# Reading a Mixed-Charge Site on a Bacterial Toxin with a Nanobody

How does a small binder hold a surface where lysines and an arginine sit beside acidic side chains, histidines and a few exposed hydrophobic rings? One patch asks for negative charge, the next for a greasy contact, and the next for a well-placed hydrogen bond. The target is a bacterial toxin, and the binder is a nanobody that meets it with its three CDR loops. All structures and outcomes described here are computed, not measured in a laboratory. Numbers run sequentially along each chain.

Toxin sequence: MRNKRIEFNTEKNDWLKKERGISFEEVIRAIESEAGLLDDVQHSLHKHQHVFVINMRGYAYNVPYVEDEEKIFLKTAYPSRKAKKIYKLK

Starting nanobody sequence: QVQLQESGGGLVQAGGSLRLSCAASGTTFSIIEMGWYRQAPGKEREFVATIYSNGFTKYADSVKGRFTISRDNAKNTVYLQMNSLKPEDTAVYYCAVDILASRNAFYWGQGTQVTVSS

Predicted complex (target, then binder):
């Protein structure tokens, strides 16, 4: 169960809405849903980060993030063909 | 393009201090993350410290309590105050930034040498 506050950069959120048609609000809903959160793994390159893998609207997304004891900071969200295959989404 | 200008490296005796600076220019995008990595000869580059746009910080265990990261958003500059330096801190220190428009891909500086003599 995630009890931590989830934060993000609001300028990044505006950019995501404009350029990718997604928002961190949608991402948070997916993270908090039973069916939306597919995985939570350490980032393969940036070892101080982790990645939520989520299902939004039938697409898989990677969501790099960092956390401390009180909060989570979401860095970005982008689609992943690799994750779509791994988690057997359509 | 994003340009990173590092400064503050040098030679110092064990127990001493140095302050690294890195100024980012050439972009109008906000900077989501600014940080420092280091690479000693014959070793892989390793994470040192980073600071996020919301002020959140992360440190490698090996530097916690000795190094302090900070940023000045008006100057797009990140600083690394390095205290109680040890010979194992000897490395080339690289500035890294992640801008708003990227997919968590960093721009890197050319590096500044820090040498800690015993």
């Amino acid at each position: 169960m995630r009890n931590k506050r989830i934060e993000f950069n609001t300028e990044k959120n505006d950019w995501l809405k404009k350029e990718r048609g997604i928002s961190f609000e949608e991402v948070i809903r997916a993270i908090e849903s039973e069916a939306g959160l597919l995985d939570d793994v350490q980032h393969s390159l940036h070892k101080h980060q982790h990645v939520f893998v989520i299902n939004m609207r039938g697409y898989a997304y990677n969501v790099p993030y960092v956390e401390d004891e009180e909060k989570i900071f979401l860095k970005t969200a982008y689609p992943s063909r690799k994750a779509k295959k791994i988690y057997k989404l359509k | 393009q994003v340009q990173l200008q590092e400064s503050g490296g040098g030679l110092v005796q064990a127990g001493g201090s140095l302050r690294l600076s890195c100024a980012a220019s050439g972009t109008t995008f906000s900077i989501i993350e600014m940080g420092w990595y280091r690479q000693a000869p014959g070793k892989e580059r390793e994470f040192v410290a980073t600071i996020y746009s919301n002020g959140f910080t992360k440190y490698a265990d090996s530097v916690k309590g000795r190094f302090t990261i900070s940023r000045d958003n008006a100057k797009n500059t990140v600083y690394l105050q390095m205290n109680s330096l040890k010979p194992e801190d000897t490395a080339v220190y690289y500035c890294a930034v992640d801008i708003l428009a990227s997919r968590n891909a960093f721009y890197w500086g050319q590096g500044t040498q820090v040498t800690v003599s015993s």

In the starting model, CDR3 reaches the toxin's E11, K12 and W15 at one end and its H46 at the other. CDR2 lies over V66, E67, D68, K71 and F73 of the toxin, while CDR1 sits between, near the toxin's K75. This design is the first template; a mutant that ranks better replaces it.

## The tip of CDR3

What does trimming a hydrophobic side chain do at the tip? The first mutant carries L100V. The binder's L100 packs on the toxin's E11, K12 and W15, and its backbone hydrogen-bonds to K12. The replacement is predicted to improve binding, and V100 enters the template. V100 keeps all of those contacts, while the binder's F29 newly packs on W15. The contacts barely change, so they don't really explain the gain.

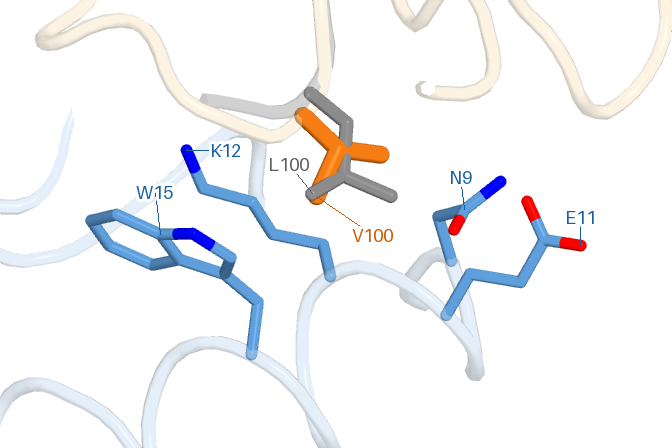
L100V beside the toxin's N9, E11, K12 and W15, with the old side chain gray, the new one orange and the toxin's residues blue. Only one of the repeated predictions is pictured each time, with dashes for its possible hydrogen bonds; the description keeps to bonds found in a majority of the models.

Can the same loop use a larger side chain and a reversed charge? The next mutant combines A101V and R103E. The binder's A101 packs on the toxin's W15; its R103 packs on Y78 but lies close to R20, a like charge. The pair ranks better and joins the template. V101 still packs on W15, and E103 forms salt bridges with K12 and R20, packs on W15 and T76, and hydrogen-bonds to T76. Swapping repulsion for attraction probably helps, though the two replacements are not separated. Some neighboring contacts are lost, including F29 on W15.

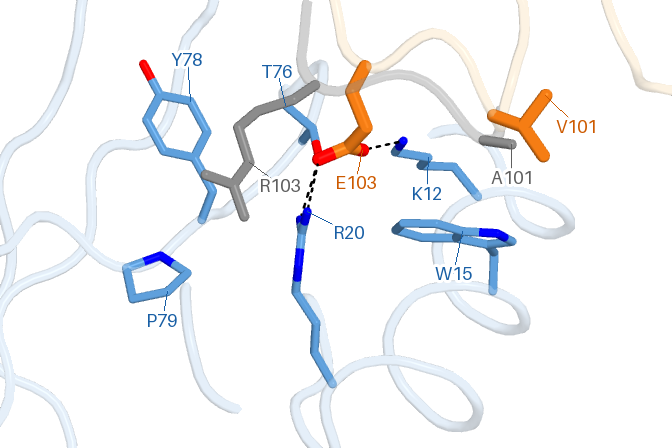
A101V and R103E with the toxin's K12, W15, R20, T76, Y78 and P79.

## CDR2 and the far end of CDR3

Does CDR2 need its polar side chains? This mutant carries N54S and K58Y. The binder's N54 hydrogen-bonds to the toxin's E7 and packs on F73, and its K58 hydrogen-bonds to the backbone of E67. Together the replacements are predicted to impair binding, so the template stays. S54 keeps only the F73 contact, and Y58 packs on H48 instead. Two lost hydrogen bonds are a likely reason, with the blame unassigned between them.

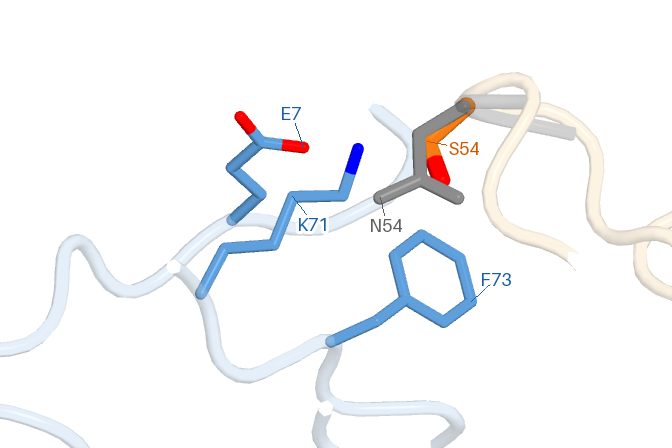
N54S with the toxin's E7, K71 and F73.

At the other end of CDR3, can an aliphatic side chain stand in for an aromatic one? The mutant is F106I, and the binder's F106 packs on the toxin's H46. The predicted effect is strongly negative, and the template is kept. I106 still packs on H46, but nearby the binder's E33 loses its hydrogen bond to Q49 and N104 loses its backbone bond to H46. The smaller, non-aromatic side chain may support this region less well.

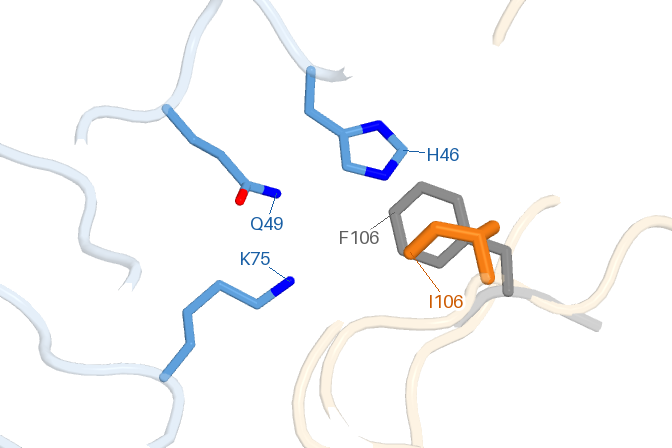
F106I with the toxin's H46, Q49 and K75.

Would a positive charge suit the middle of CDR2? Here Y52K comes with N54S. The binder's Y52 hydrogen-bonds to the toxin's H48 and packs on V66, F73 and K75; N54 holds E7 and F73 as before. This mutant is predicted to be highly deleterious, leaving the template unchanged. The model offers no trustworthy placement for it, so new contacts cannot be read. A lysine facing the toxin's K75 is a plausible problem, but N54S may contribute.

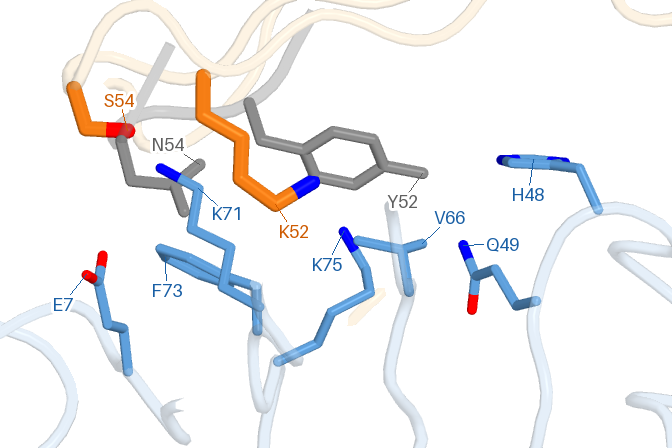
Y52K and N54S with the toxin's E7, H48, Q49, V66, K71, F73 and K75.

## Around the toxin's K75 and H46

What if CDR1 gives up its acid? The mutant pairs E33H with S53V. The binder's E33 forms a salt bridge with the toxin's K75, packs on it, and hydrogen-bonds to H48 and Q49; S53 hydrogen-bonds to N9. The pair is predicted to destabilize the complex severely, and the template stands. No reliable pose emerges. Histidine cannot supply E33's negative charge and valine cannot supply a side-chain hydrogen bond, so either loss could matter.

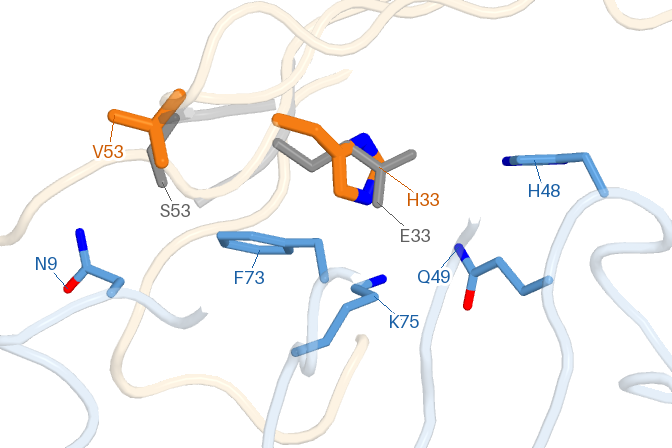
E33H and S53V with the toxin's N9, H48, Q49, F73 and K75.

Could a polar side chain serve at position 106? F106N puts an amide where the binder's phenyl ring packs on the toxin's H46. It ranks far worse, and F106 remains in the template. The predicted pose is too uncertain to list contacts. Asparagine is smaller and more polar, so the likely loss is the hydrophobic contact.

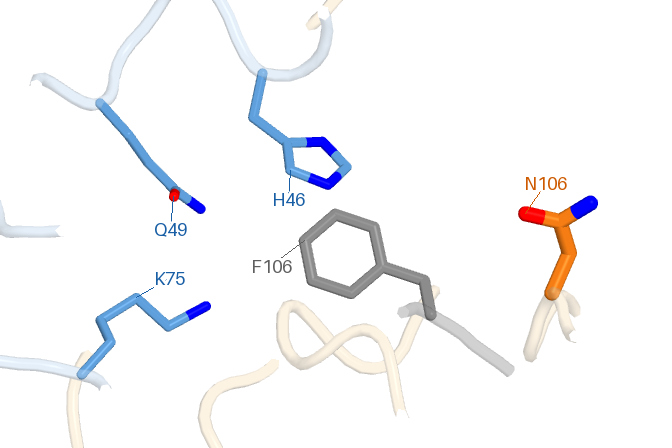
F106N, laid onto the earlier design's pose, with the toxin's H46, Q49 and K75.

How much can two hydrophobic positions change at once? The mutant has I32Y in CDR1 and F56H in CDR2. The binder's I32 packs on the toxin's N9 and F73, while its F56 packs on V66, E67, D68 and K71. The combined effect is predicted to be very damaging, so neither replacement is carried forward. Again the modelled pose is unreliable. A bulkier residue at 32 or a more polar one at 56 could be at fault; the pair cannot say which.

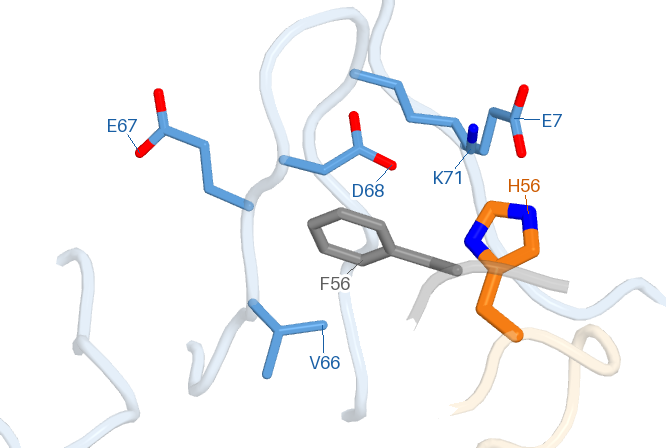
F56H with the toxin's V66, E67, D68, K71 and E7.

## CDR1 and its neighbors

Can a polar ring at the edge of CDR1 find a partner? The mutant is F29H, and the binder's F29 has only a marginal contact with the toxin's E11. The replacement is predicted to be neutral, and the template keeps F29. H29 does hydrogen-bond to E11, but the binder's S30 loses its side-chain bond to that same residue and V101 no longer packs on W15. The gain and losses may roughly cancel.

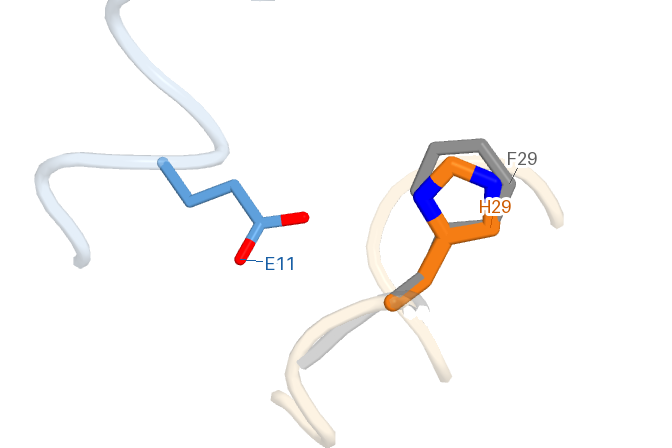
F29H with the toxin's E11.

What if CDR2 gains a positive charge while CDR3 loses an amide? This mutant joins Y52R to N104L. The binder's Y52 has the contacts already described, and N104 hydrogen-bonds to the toxin's Q49 and K75, packs on K75, and makes a backbone bond to H46. The prediction is sharply negative; the template holds. There is no dependable pose to inspect. Arginine near K75 and the loss of a polar side chain at 104 are both reasonable suspects.

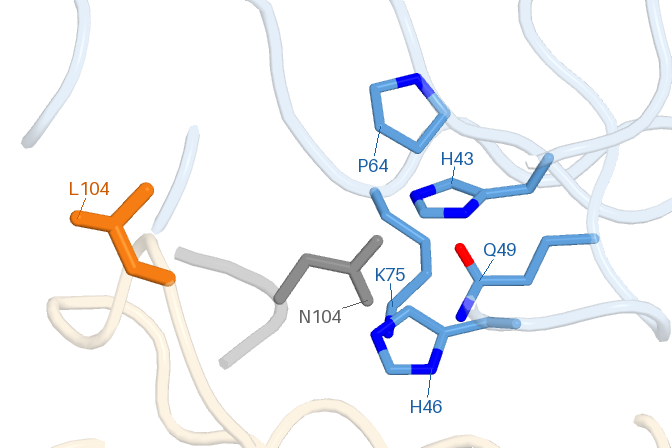
N104L, laid onto the earlier design's pose, with the toxin's H43, H46, Q49, P64 and K75.

Does the CDR3 tip tolerate its original side chains again? The mutant carries V100L and E103R, with V101 left in place. The binder's V100 packs on the toxin's E11, K12 and W15, and E103 bridges K12 and R20. The mutant ranks worse, so V100 and E103 stay. L100 retains every contact of V100, but R103 again sits near R20 and packs on Y78. Losing the salt bridges is the likelier cause, although V100L may add to it.

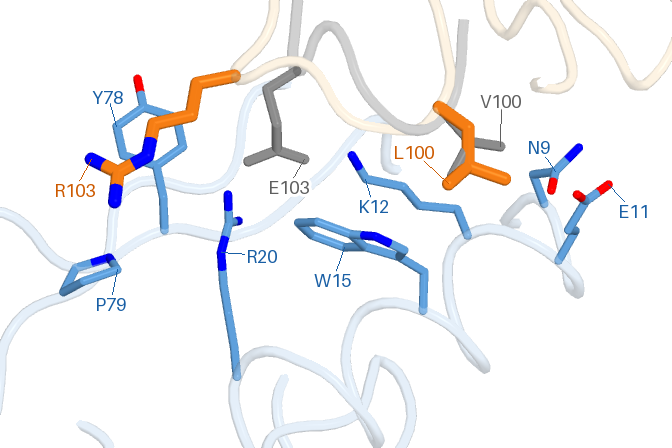
V100L and E103R with the toxin's N9, E11, K12, W15, R20, Y78 and P79.

## The center of CDR2 and the acid at 103

Is the ring at position 52 essential? Y52I removes it, along with the hydroxyl that allows the binder's Y52 to hydrogen-bond to the toxin's H48. The predicted effect is about zero, and Y52 is retained. I52 packs only on F73, yet the binder's T50 now packs on H48 and K58 bonds to the backbone of H48. These new neighboring contacts may compensate.

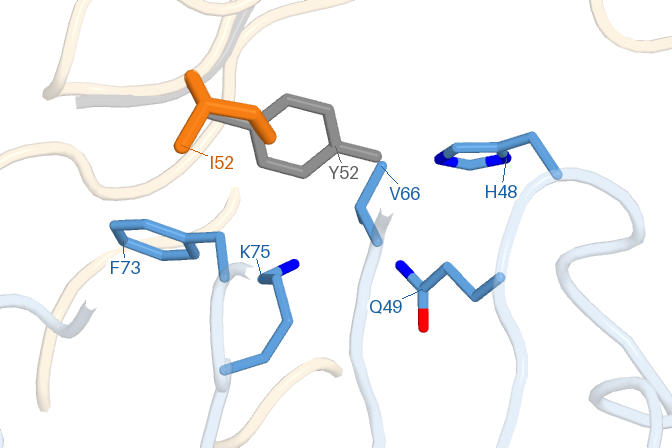
Y52I with the toxin's H48, Q49, V66, F73 and K75.

Must position 103 carry a charge? The mutant combines S30N and E103N. The binder's S30 hydrogen-bonds to the toxin's E11 through both side chain and backbone; E103 has its salt bridges to K12 and R20 and its contacts with W15 and T76. Together they rank about level with the template, which does not change. N30 keeps both bonds and also packs on E11, while N103 hydrogen-bonds to K12 and T76 and packs on W15. Those polar contacts may offset the lost charge.

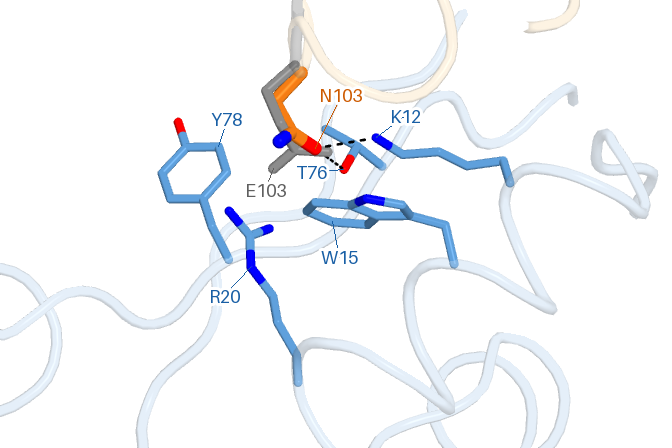
E103N with the toxin's K12, W15, R20, T76 and Y78.

Would a larger ring at position 52 do more? In Y52W, the binder's Y52 gives up its hydrogen bond to the toxin's H48 for a broader aromatic surface. Binding is predicted to be essentially unchanged, and the template remains as it is. W52 packs on Q49, V66, F73 and K75, and the binder's I32 shifts its packing from F73 to K75. Added packing may balance the missing hydrogen bond.

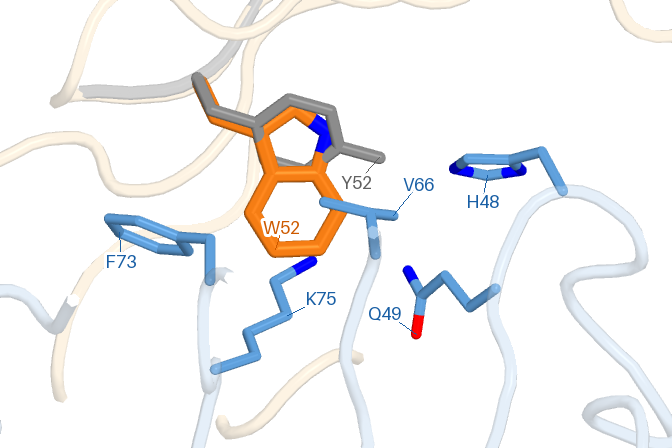
Y52W with the toxin's H48, Q49, V66, F73 and K75.

## The edge of CDR2 and position 106

Can two rings be exchanged, one for a flexible chain and one for a more polar ring? The mutant has F56M and F106Y. The binder's F56 packs on the toxin's V66, E67, D68 and K71, and F106 packs on H46. The pair is predicted to be beneficial and becomes the new template. M56 and Y106 keep the same packing partners, while E103 loses its packing on T76. The contacts do not explain the gain, nor show which replacement earns it.

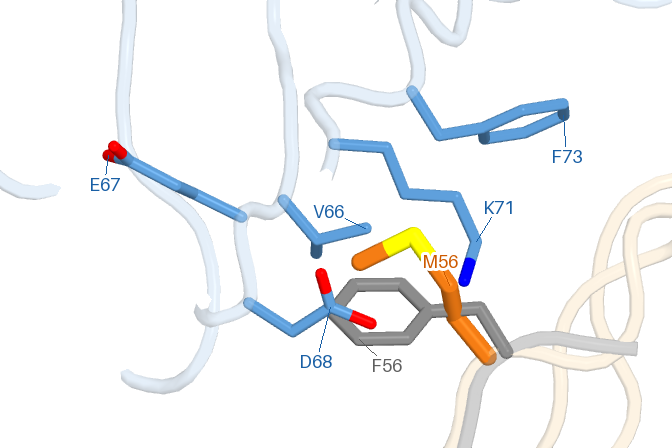
F56M with the toxin's V66, E67, D68, K71 and F73.

With Y106 now in place, is an aromatic ring still needed there? Y106L keeps a hydrophobic side chain where the binder's Y106 packs on the toxin's H46. The outcome is predicted to be neutral, and Y106 stays. L106 also packs on H46. The binder's E33 loses its hydrogen bonds to H48 and Q49, but E103 regains its contact with T76. Leucine's hydrophobic bulk may be enough here.

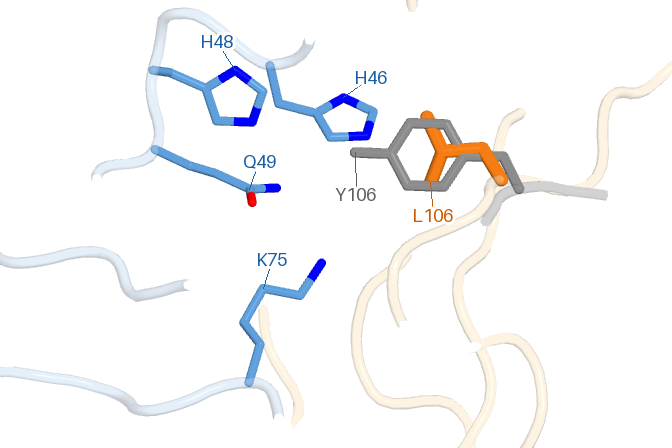
Y106L with the toxin's H46, H48, Q49 and K75.

What do two more polar side chains do at opposite ends of CDR3? The mutant carries V100H and Y106T. The binder's V100 packs on the toxin's E11, K12 and W15, and Y106 packs on H46. The complex is predicted to be greatly destabilized, and the template survives. H100 packs on K12 alone, though its backbone bond persists, and T106 finds no lasting partner. Lost hydrophobic packing is a likely reason, shared in unknown proportion.

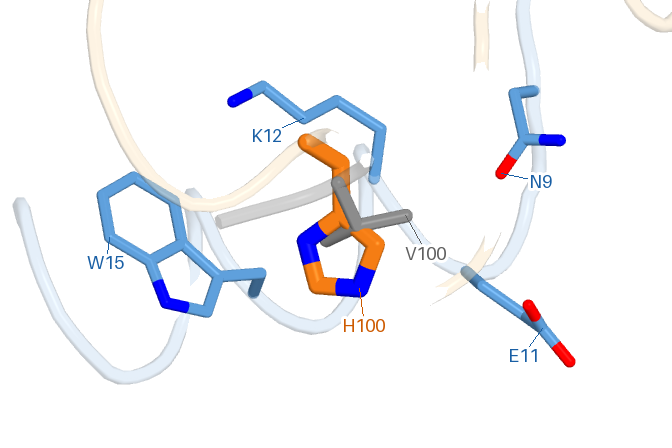
V100H with the toxin's N9, E11, K12 and W15.

Is length without hydrophobicity sufficient at position 106? Y106Q tests an amide in place of the binder's ring on the toxin's H46. This mutant ranks worse, so the template is unaltered. Q106 hardly meets H46, and the binder's E33 loses its bond to H48 and its packing on K75. A polar side chain probably makes a poorer hydrophobic contact here.

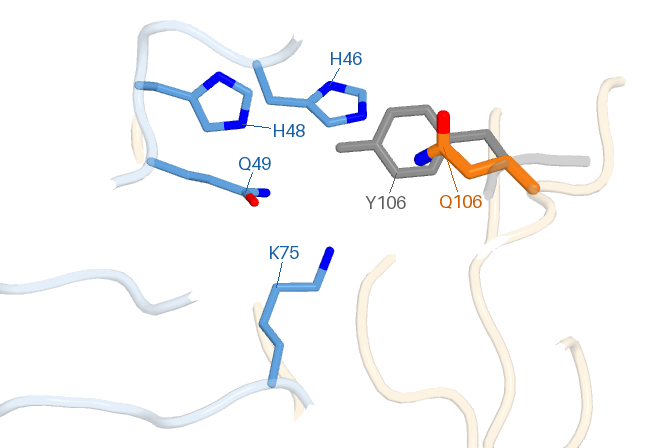
Y106Q with the toxin's H46, H48, Q49 and K75.

Can isoleucine serve at both ends of CDR3? The mutant joins V100I to Y106I, replacing the binder's contacts with the toxin's E11, K12 and W15 at one end and H46 at the other. The predicted effect is strongly negative, and neither replacement is kept. I100 loses W15, I106 has little contact with H46, and E33 loses its hydrogen bonds to H48 and Q49. Reduced packing at both ends is a plausible cause.

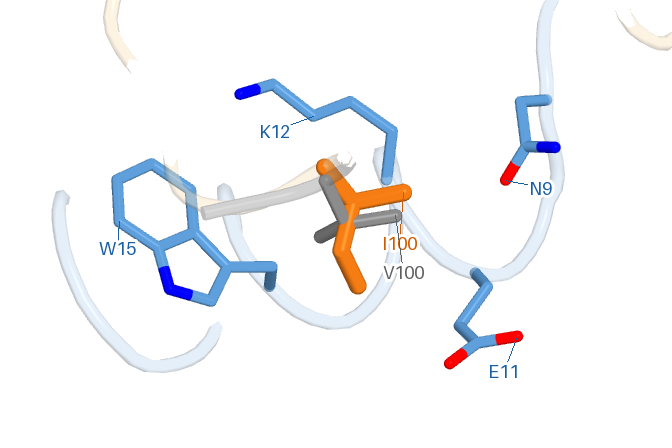
V100I with the toxin's N9, E11, K12 and W15.

## What this toxin wants from a binder

The best design overall carries L100V, A101V, R103E, F56M and F106Y, and is predicted to bind far better than the starting nanobody.

Final nanobody sequence: QVQLQESGGGLVQAGGSLRLSCAASGTTFSIIEMGWYRQAPGKEREFVATIYSNGMTKYADSVKGRFTISRDNAKNTVYLQMNSLKPEDTAVYYCAVDIVVSENAYYWGQGTQVTVSS

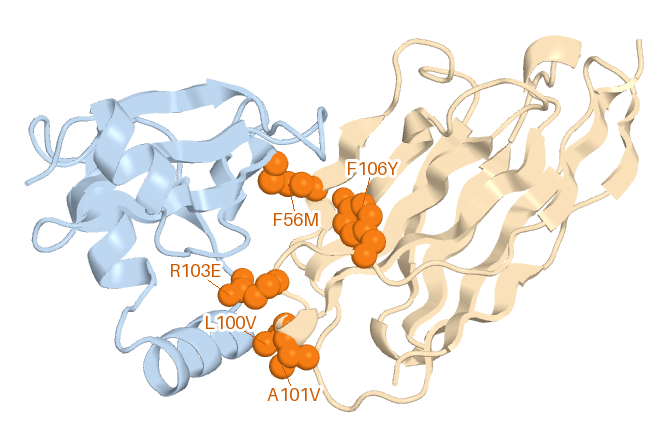
The whole final complex, with the toxin pale blue, the nanobody pale orange and the side chains that differ from the start shown as orange spheres.

At the CDR3 tip, the predictions favor a compact V100 against the toxin's E11, K12 and W15; leucine ranks lower, while histidine and isoleucine fail only in company. Position 103 favors an acid facing K12 and R20. Asparagine appears tolerable, but arginine is best avoided.

At position 106, tyrosine, phenylalanine and leucine all look workable beside the toxin's H46. Asparagine, glutamine and isoleucine do not, and threonine is suspect. Hydrophobicity alone is therefore not enough, since isoleucine and leucine differ mainly in shape.

In CDR2, position 52 accepts tyrosine, tryptophan or isoleucine, whereas lysine and arginine appear only in failing pairs. M56 belongs to a favorable pair. Keeping N54 and K58 is the cautious choice, as is keeping E33, I32, S53 and N104: replacements there do poorly, but never alone. The broad lesson is to put acids near the toxin's basic side chains, keep fitted hydrophobic contacts at both ends of CDR3, and avoid adding positive charge near K75 or R20.